# Nanobody substitutions against a Marivirga DUF6438 protein

A helical glutamate, gripped by the backbone of the starting nanobody's CDR2 loop, marks this site on the target, a DUF6438 domain-containing protein from Marivirga. Nothing here is measured: every structure and outcome is a prediction.

Target sequence: MNIMKYNFYSFALVLLFLMSCKTSSSSTSAQKAEEIFSLNTTSCMGPCPVFELSLYGDKSLVFNGKENTEVSGKHEVVLTDEQFEALLGIIESADWLSLDNEYKTNMMDLPTQKFTYNRKGISKNVSRYGAGPESIANMSDTILTFVQEQVFNK

Starting nanobody: QVQLQESGGGLVAAGGSLRLSCAASGNTSRILYMGWYRQAPGKERELVASIGKFGATDYADSVKGRFTISRDNAKNTVYLAMASLKPEDTAVYYCAAGIPFYWRGRYKREEFYDYWGQGTQVTVSS

Predicted starting complex, target first:
Amino acid sequence: MNIMKYNFYSFALVLLFLMSCKTSSSSTSAQKAEEIFSLNTTSCMGPCPVFELSLYGDKSLVFNGKENTEVSGKHEVVLTDEQFEALLGIIESADWLSLDNEYKTNMMDLPTQKFTYNRKGISKNVSRYGAGPESIANMSDTILTFVQEQVFNK
Amino acid sequence: QVQLQESGGGLVAAGGSLRLSCAASGNTSRILYMGWYRQAPGKERELVASIGKFGATDYADSVKGRFTISRDNAKNTVYLAMASLKPEDTAVYYCAAGIPFYWRGRYKREEFYDYWGQGTQVTVSS
């Protein structure tokens, strides 16, 4: 009768510790992969740059230069703190809360620029086919210029 | 919408130095590239040096090691320090500024610059 009591308490304690450890590991992995910004562009009638860019909360950057870019192909890098802060400063020069989800014009043969912003409790998707406020109108060219100059040294 | 004002040209003896300045005014927030082009009599206008908004530089081979481009973003001003000047550096030097949709380097053609100065003469005597 006394031997079963000690064995039962010993097994119960071990089970409780194992369940606690698994929950913590999953939360850390999910936070590391969060995409905070993306920009995707399409072709136009001229030699418009066509590229994809994703910035993550762990300071990783994925860039894919598809057409008419100085940096071609897919690149994955981890930004320095200085690079991350500078790129984020360009992105956050726009007031994402105040933007419409879509800007378009009746002009033909323009590129489409698709922005995703997920930071500071804001989740915003903006599709731009021409038009839009100055803060978003210049952002694609400014980001591409920054990334090619400061991240890829081109 | 953007105005470029050049200064610092003139006559200098071979081996001498000059410093060109180009001040941009107006709607300068959209300027991504500034550069210096030159045109000698009977020749096509050619790139001398360019600088991106974030400090990347490019130089024509003929001026590497002798010329230095720099940029003061607070003043919207670009400078060309020219040293060890040669008679073949004699030209009209033009400041250019732009917001090209195209990546820097591959499309350094003058048609991708939206704004141009009136030019400043540099004459290098032998």

Numbering is sequential along each chain, not by an antibody scheme. The glutamate is the target's Glu149. Beside it, the binder's Phe54 nestles among helical side chains, while CDR1 lies near target Glu134 and Asp141, and CDR3 reaches the target's loops. Each mutant is made from and compared with the incumbent, the best design so far, initially the starting nanobody.

## 1. Phe101Leu + Trp103Ile

Predicted binding is reduced. In CDR3, Trp103 packs against target Asn68, whereas isoleucine finds no lasting partner. Leu101, like the phenylalanine, only grazes the target. The pose shifts and the binder's Tyr102 leaves target Cys48. Lost aromatic surface may be the cost, but the substitutions cannot be separated.

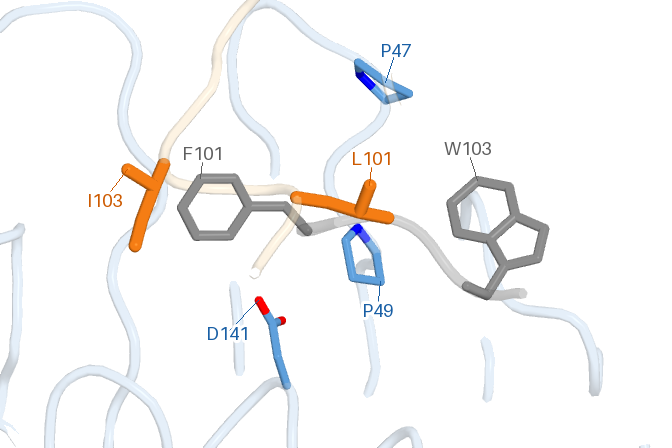
Phe101Leu + Trp103Ile near target Pro47, Pro49 and Asp141, with old side chains gray, new ones orange and target residues blue. These views use one predicted model apiece and draw its polar contacts as dashes; the text counts only contacts that most of the models share.

## 2. Ser29Lys + Gly105Tyr

This pair reduces predicted binding and yields no reliable pose. In the incumbent, CDR1's Ser29 hydrogen-bonds to target Glu134, and the backbone of CDR3's Gly105 to target Glu70. Either larger side chain could crowd a close polar contact.

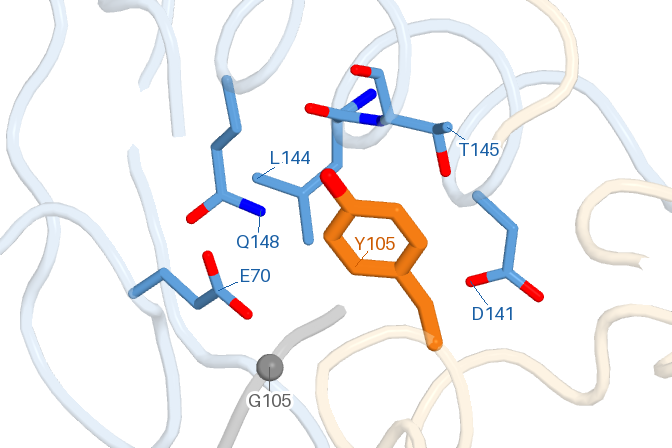
Gly105Tyr laid onto the earlier pose, with target Glu70, Asp141, Leu144, Thr145 and Gln148.

## 3. Arg30His

With histidine, predicted binding is reduced. CDR1's Arg30 rests against target Asn138, and the mutant cannot be placed with confidence. A short, mostly neutral ring may fit poorly where a flexible chain lies.

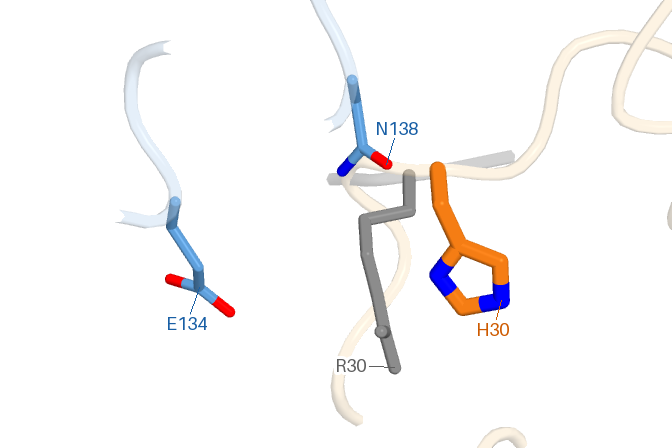
Arg30His beside target Glu134 and Asn138.

## 4. Ile99Val + Pro100Arg

Predicted binding is improved, and this mutant becomes the incumbent. Both new CDR3 residues merely brush target Asp141, as the proline does. However, the pose shifts: the binder's Asn27 gains a hydrogen bond to target Glu134, its Lys53 packs on Thr142 and its Phe101 on Pro49, while its Tyr102 leaves Cys48. The benefit seems indirect, perhaps a reshaped loop, and cannot be assigned to either substitution.

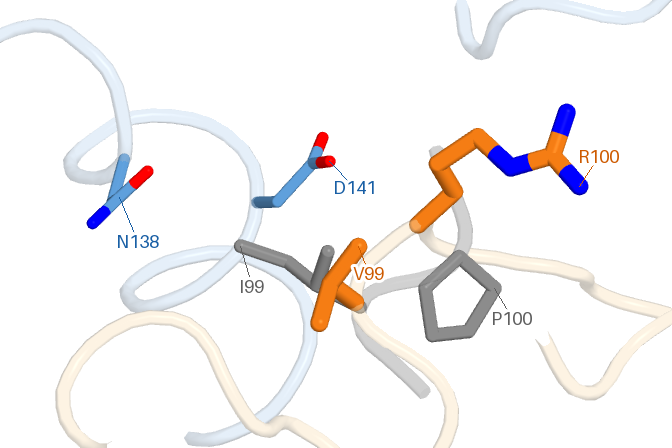
Ile99Val + Pro100Arg near target Asn138 and Asp141.

## 5. Ser29Asn

The result is greatly reduced predicted binding, without a dependable pose. The binder's Ser29 now only skims target Glu134, so a lost bond is an unlikely explanation. As with lysine, the extra bulk may not fit.

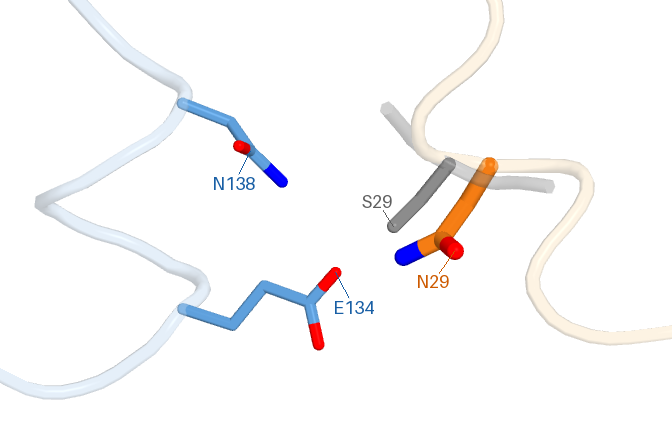
Ser29Asn beside target Glu134 and Asn138.

## 6. Lys108Tyr

Tyrosine improves predicted binding and is carried forward. Neither residue makes steady target contact from this CDR3 position, and the binder's Arg30 loses its packing on target Asn138. The contacts do not explain the gain.

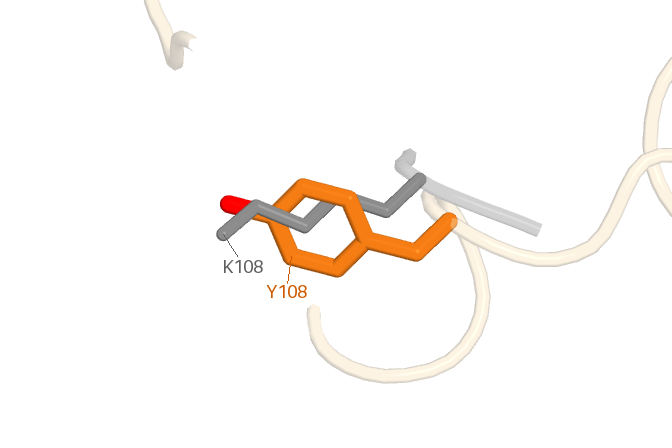
Lys108Tyr, with no target residue close enough to draw.

## 7. Leu32His

Predicted binding is sharply reduced, and no convincing pose emerges. CDR1's Leu32 packs against the target's helical Asp141 and Thr142. A flat, polar ring probably cannot reproduce leucine's fit against them.

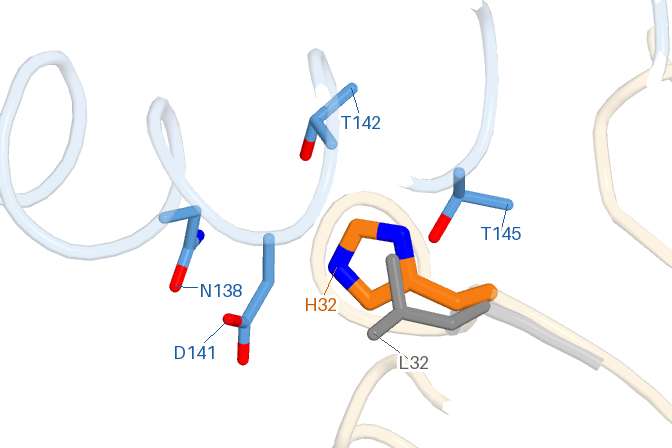
Leu32His laid onto the earlier pose, with target Asn138, Asp141, Thr142 and Thr145.

## 8. Leu32Ile + Arg104Lys

Together these greatly reduce predicted binding and leave the pose uncertain. Isoleucine branches closer to the backbone than Leu32, which may spoil the packing on target Asp141 and Thr142. CDR3's Arg104 lies against target Glu70 and Lys154, its backbone bonding to Glu70; lysine keeps the charge but lacks the flat guanidinium group. Either change could be responsible.

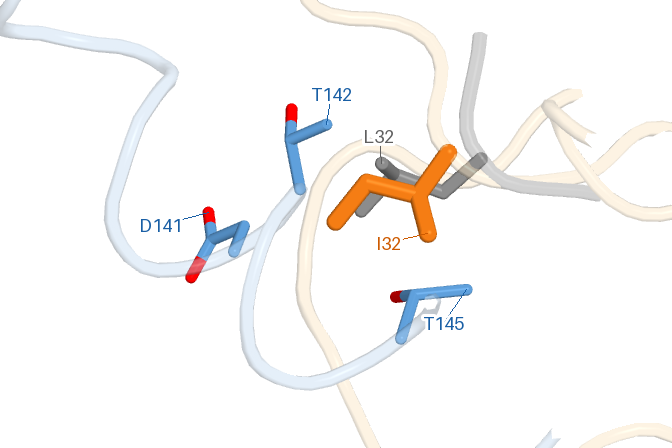
Leu32Ile beside target Asp141, Thr142 and Thr145.

## 9. Gly52Asn + Gly55Arg

For this CDR2 pair, predicted binding is heavily reduced, with no trustworthy pose. Gly52 barely reaches target Glu149, while Gly55 hydrogen-bonds to it through the backbone. Glycine permits tight turns and close approach, so adding side chains may disrupt this grip, even with a complementary charge.

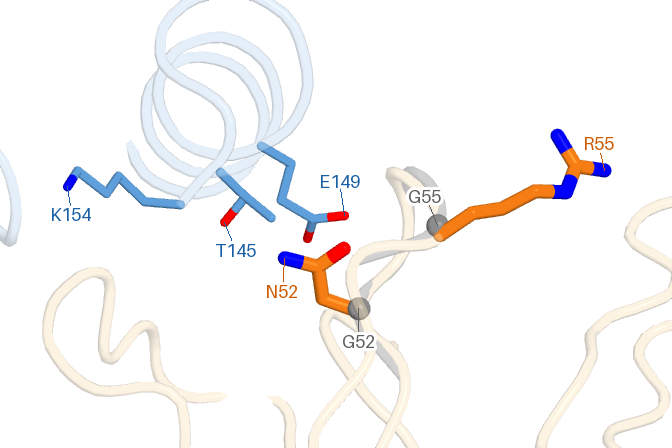
Gly52Asn + Gly55Arg laid onto the earlier pose, with target Thr145, Glu149 and Lys154.

## 10. Ser29Arg

Arginine leaves predicted binding far lower and the pose unresolved. The binder's Ser29 sits at the edge of target Glu134, where a salt bridge might seem available. Yet the lysine, asparagine and arginine mutants all lose their footing, suggesting that size matters more than charge here.

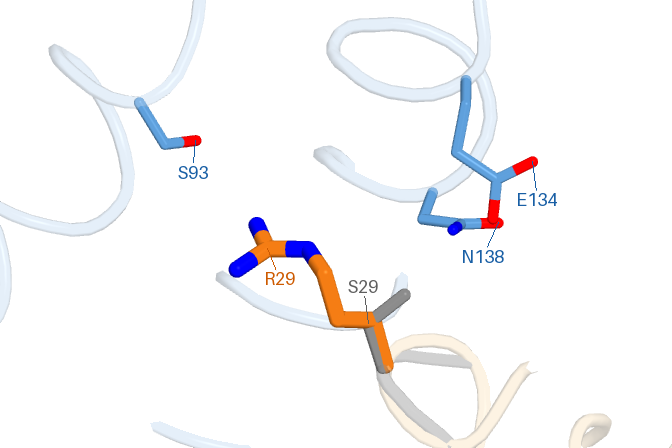
Ser29Arg laid onto the earlier pose, with target Ser93, Glu134 and Asn138.

## 11. Phe101Arg

Predicted binding is strongly reduced. The binder's Phe101 packs on target Pro49, Asp141, Leu144 and Gln148, with a backbone bond to Asp141. Arginine retains packing on Asp141 and Leu144 and forms a salt bridge with Glu70, but the pose shifts. The binder's Asn27, Lys53 and Arg104 lose their respective holds on target Glu134, Thr142 and Glu70. The charge pair apparently cannot repay these losses.

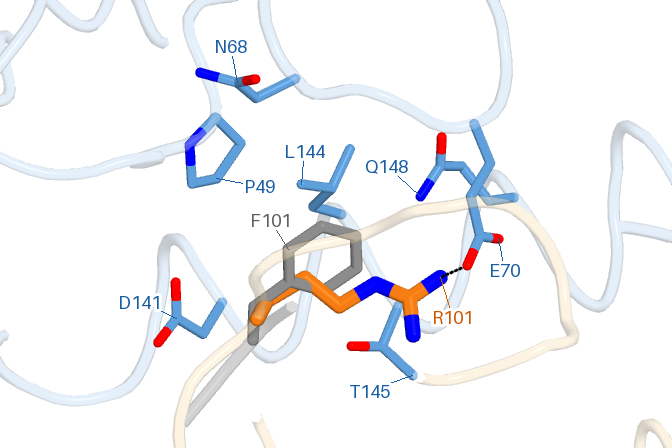
Phe101Arg among target Pro49, Glu70, Asp141, Leu144 and Gln148.

## 12. Phe54Met + Tyr102Pro

A large reduction in predicted binding follows, and the mutant has no credible pose. CDR2's Phe54 sits among target Ile90, Thr142, Thr145, Phe146, Glu149 and Gln150, a pocket that flexible methionine may fill poorly. CDR3's Tyr102 only grazes target Pro47, but proline would constrain the loop and remove a backbone NH. Neither effect is isolated.

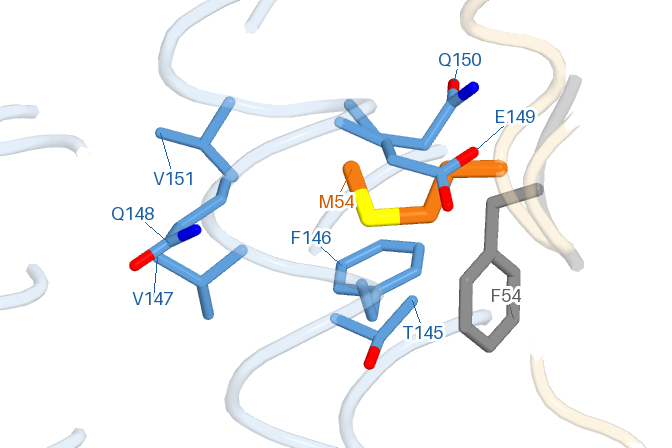
Phe54Met laid onto the earlier pose, with target Thr145, Phe146, Glu149 and Gln150.

## 13. Tyr107Gly

Predicted binding is improved, giving a new incumbent. Neither tyrosine nor glycine holds the target from this CDR3 position, but contacts change elsewhere. The binder's Arg30 gains a salt bridge with target Glu134, its Tyr102 backbone bonds to Gln148, and its Trp103 trades Asn68 for Phe63. Binder Asn27 and Phe101 release target Glu134 and Pro49, respectively. Glycine plausibly lets CDR3 settle differently.

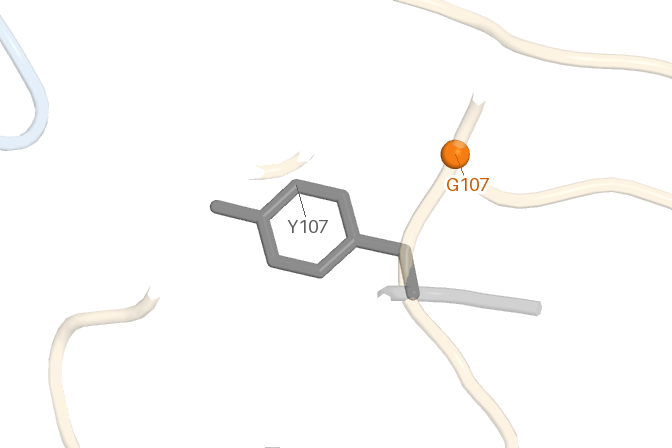
Tyr107Gly, the old binder laid onto the new pose, with no target residue close enough to draw.

## 14. Arg104Gly

Here predicted binding is greatly reduced. The binder's Arg104 now packs on target Gln148 and Lys154, bonding to Gln148 through its own backbone and to the Lys154 backbone through its side chain. Glycine only brushes target Leu110. The pose shifts, and although binder Phe101 regains target Pro49, binder Phe54, Tyr102 and Trp103 lose Thr142, Gln148 and Phe63, respectively. Arginine appears to anchor the loop.

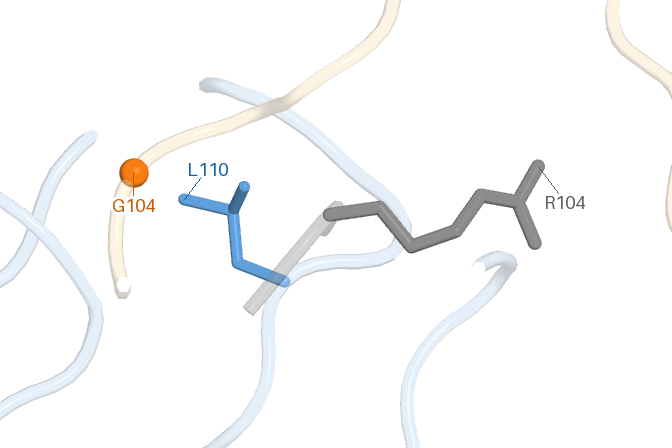
Arg104Gly near target Leu110, with the old binder laid onto the new pose.

## 15. Arg30Thr + Tyr102Ile

Predicted binding is essentially unchanged, and the incumbent stays. Thr30 gives up the salt bridge with target Glu134 and only grazes Asn138. Ile102 preserves the backbone bond to target Gln148, which needs no aromatic ring. Unless the effects cancel, the salt bridge is dispensable, so histidine's earlier cost may reflect shape or the earlier pose more than lost charge.

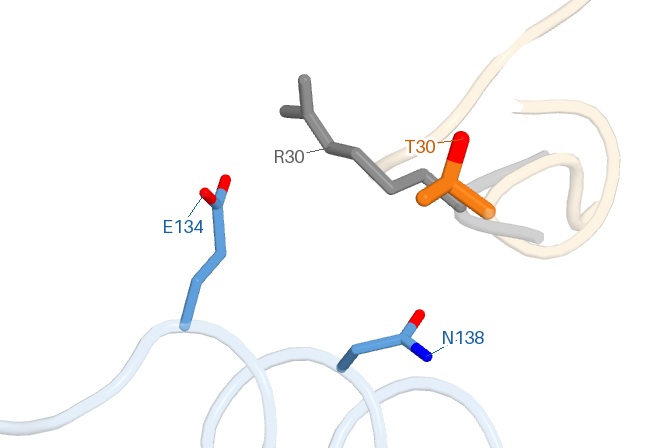
Arg30Thr beside target Glu134 and Asn138.

## 16. Phe101Arg

On the current incumbent, this substitution again greatly reduces predicted binding. Phe101 packs on target Asp141, Leu144, Thr145 and Gln148. Arginine loses Thr145 and Gln148 while reaching Pro49 and forming the Glu70 salt bridge. The binder's Tyr102 and Trp103 move to target Pro47 and Asn68, abandoning Gln148 and, for Trp103, Phe63. The ring seems to seat CDR3 against the helix better than arginine does.

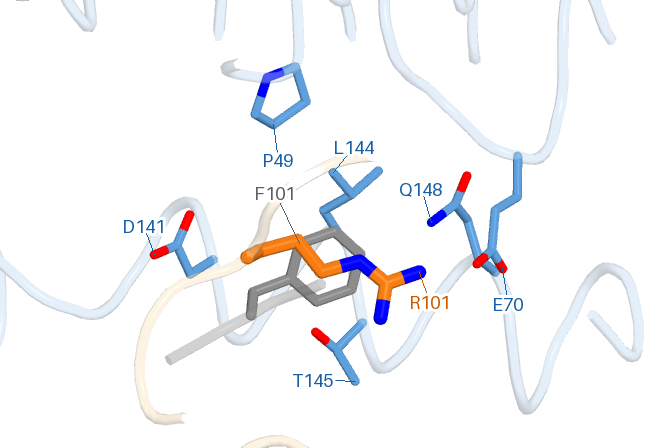
Phe101Arg among target Pro49, Glu70, Asp141, Leu144, Thr145 and Gln148.

## What the predictions favor

The best design comes from mutant 13 and carries Ile99Val + Pro100Arg + Tyr107Gly + Lys108Tyr. Its modelled interface is confident, and predicted binding is greatly improved over the start.

Final nanobody: QVQLQESGGGLVAAGGSLRLSCAASGNTSRILYMGWYRQAPGKERELVASIGKFGATDYADSVKGRFTISRDNAKNTVYLAMASLKPEDTAVYYCAAGVRFYWRGRGYREEFYDYWGQGTQVTVSS

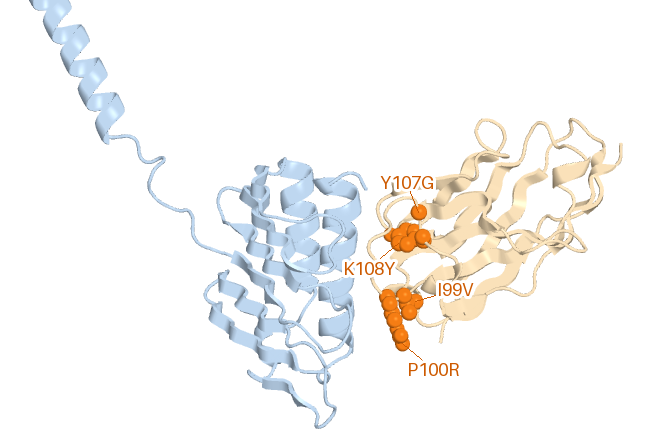
The final complex, with the target pale blue, the binder pale orange and side chains that differ from the start as orange spheres.

The predictions favor a binder that covers the target's helical face from Asp141 to Gln150. In CDR2, that means aromatic Phe54 in the pocket by target Ile90 and Phe146, and a glycine-containing turn whose backbone, from Lys53 to Ala56, grips target Glu149. These preferences rest on contacts and paired substitutions. CDR1 suits a small residue at 29 and leucine at 32, against target Asp141 and Thr142.

In CDR3, the predictions favor phenylalanine at 101 against target Leu144 and Thr145, and arginine at 104 against Gln148 and Lys154. Binder position 102 contributes its backbone, and Trp103 spreads over target Phe63, Thr69, Glu70 and Gln148, though neither is tested alone. The gains come from CDR3 positions with little or no target contact, perhaps through loop shape. What to avoid is bulk at 29, histidine at 30 or 32, stripping the side chain from 104, and trading snug packing for a salt bridge to this acidic surface.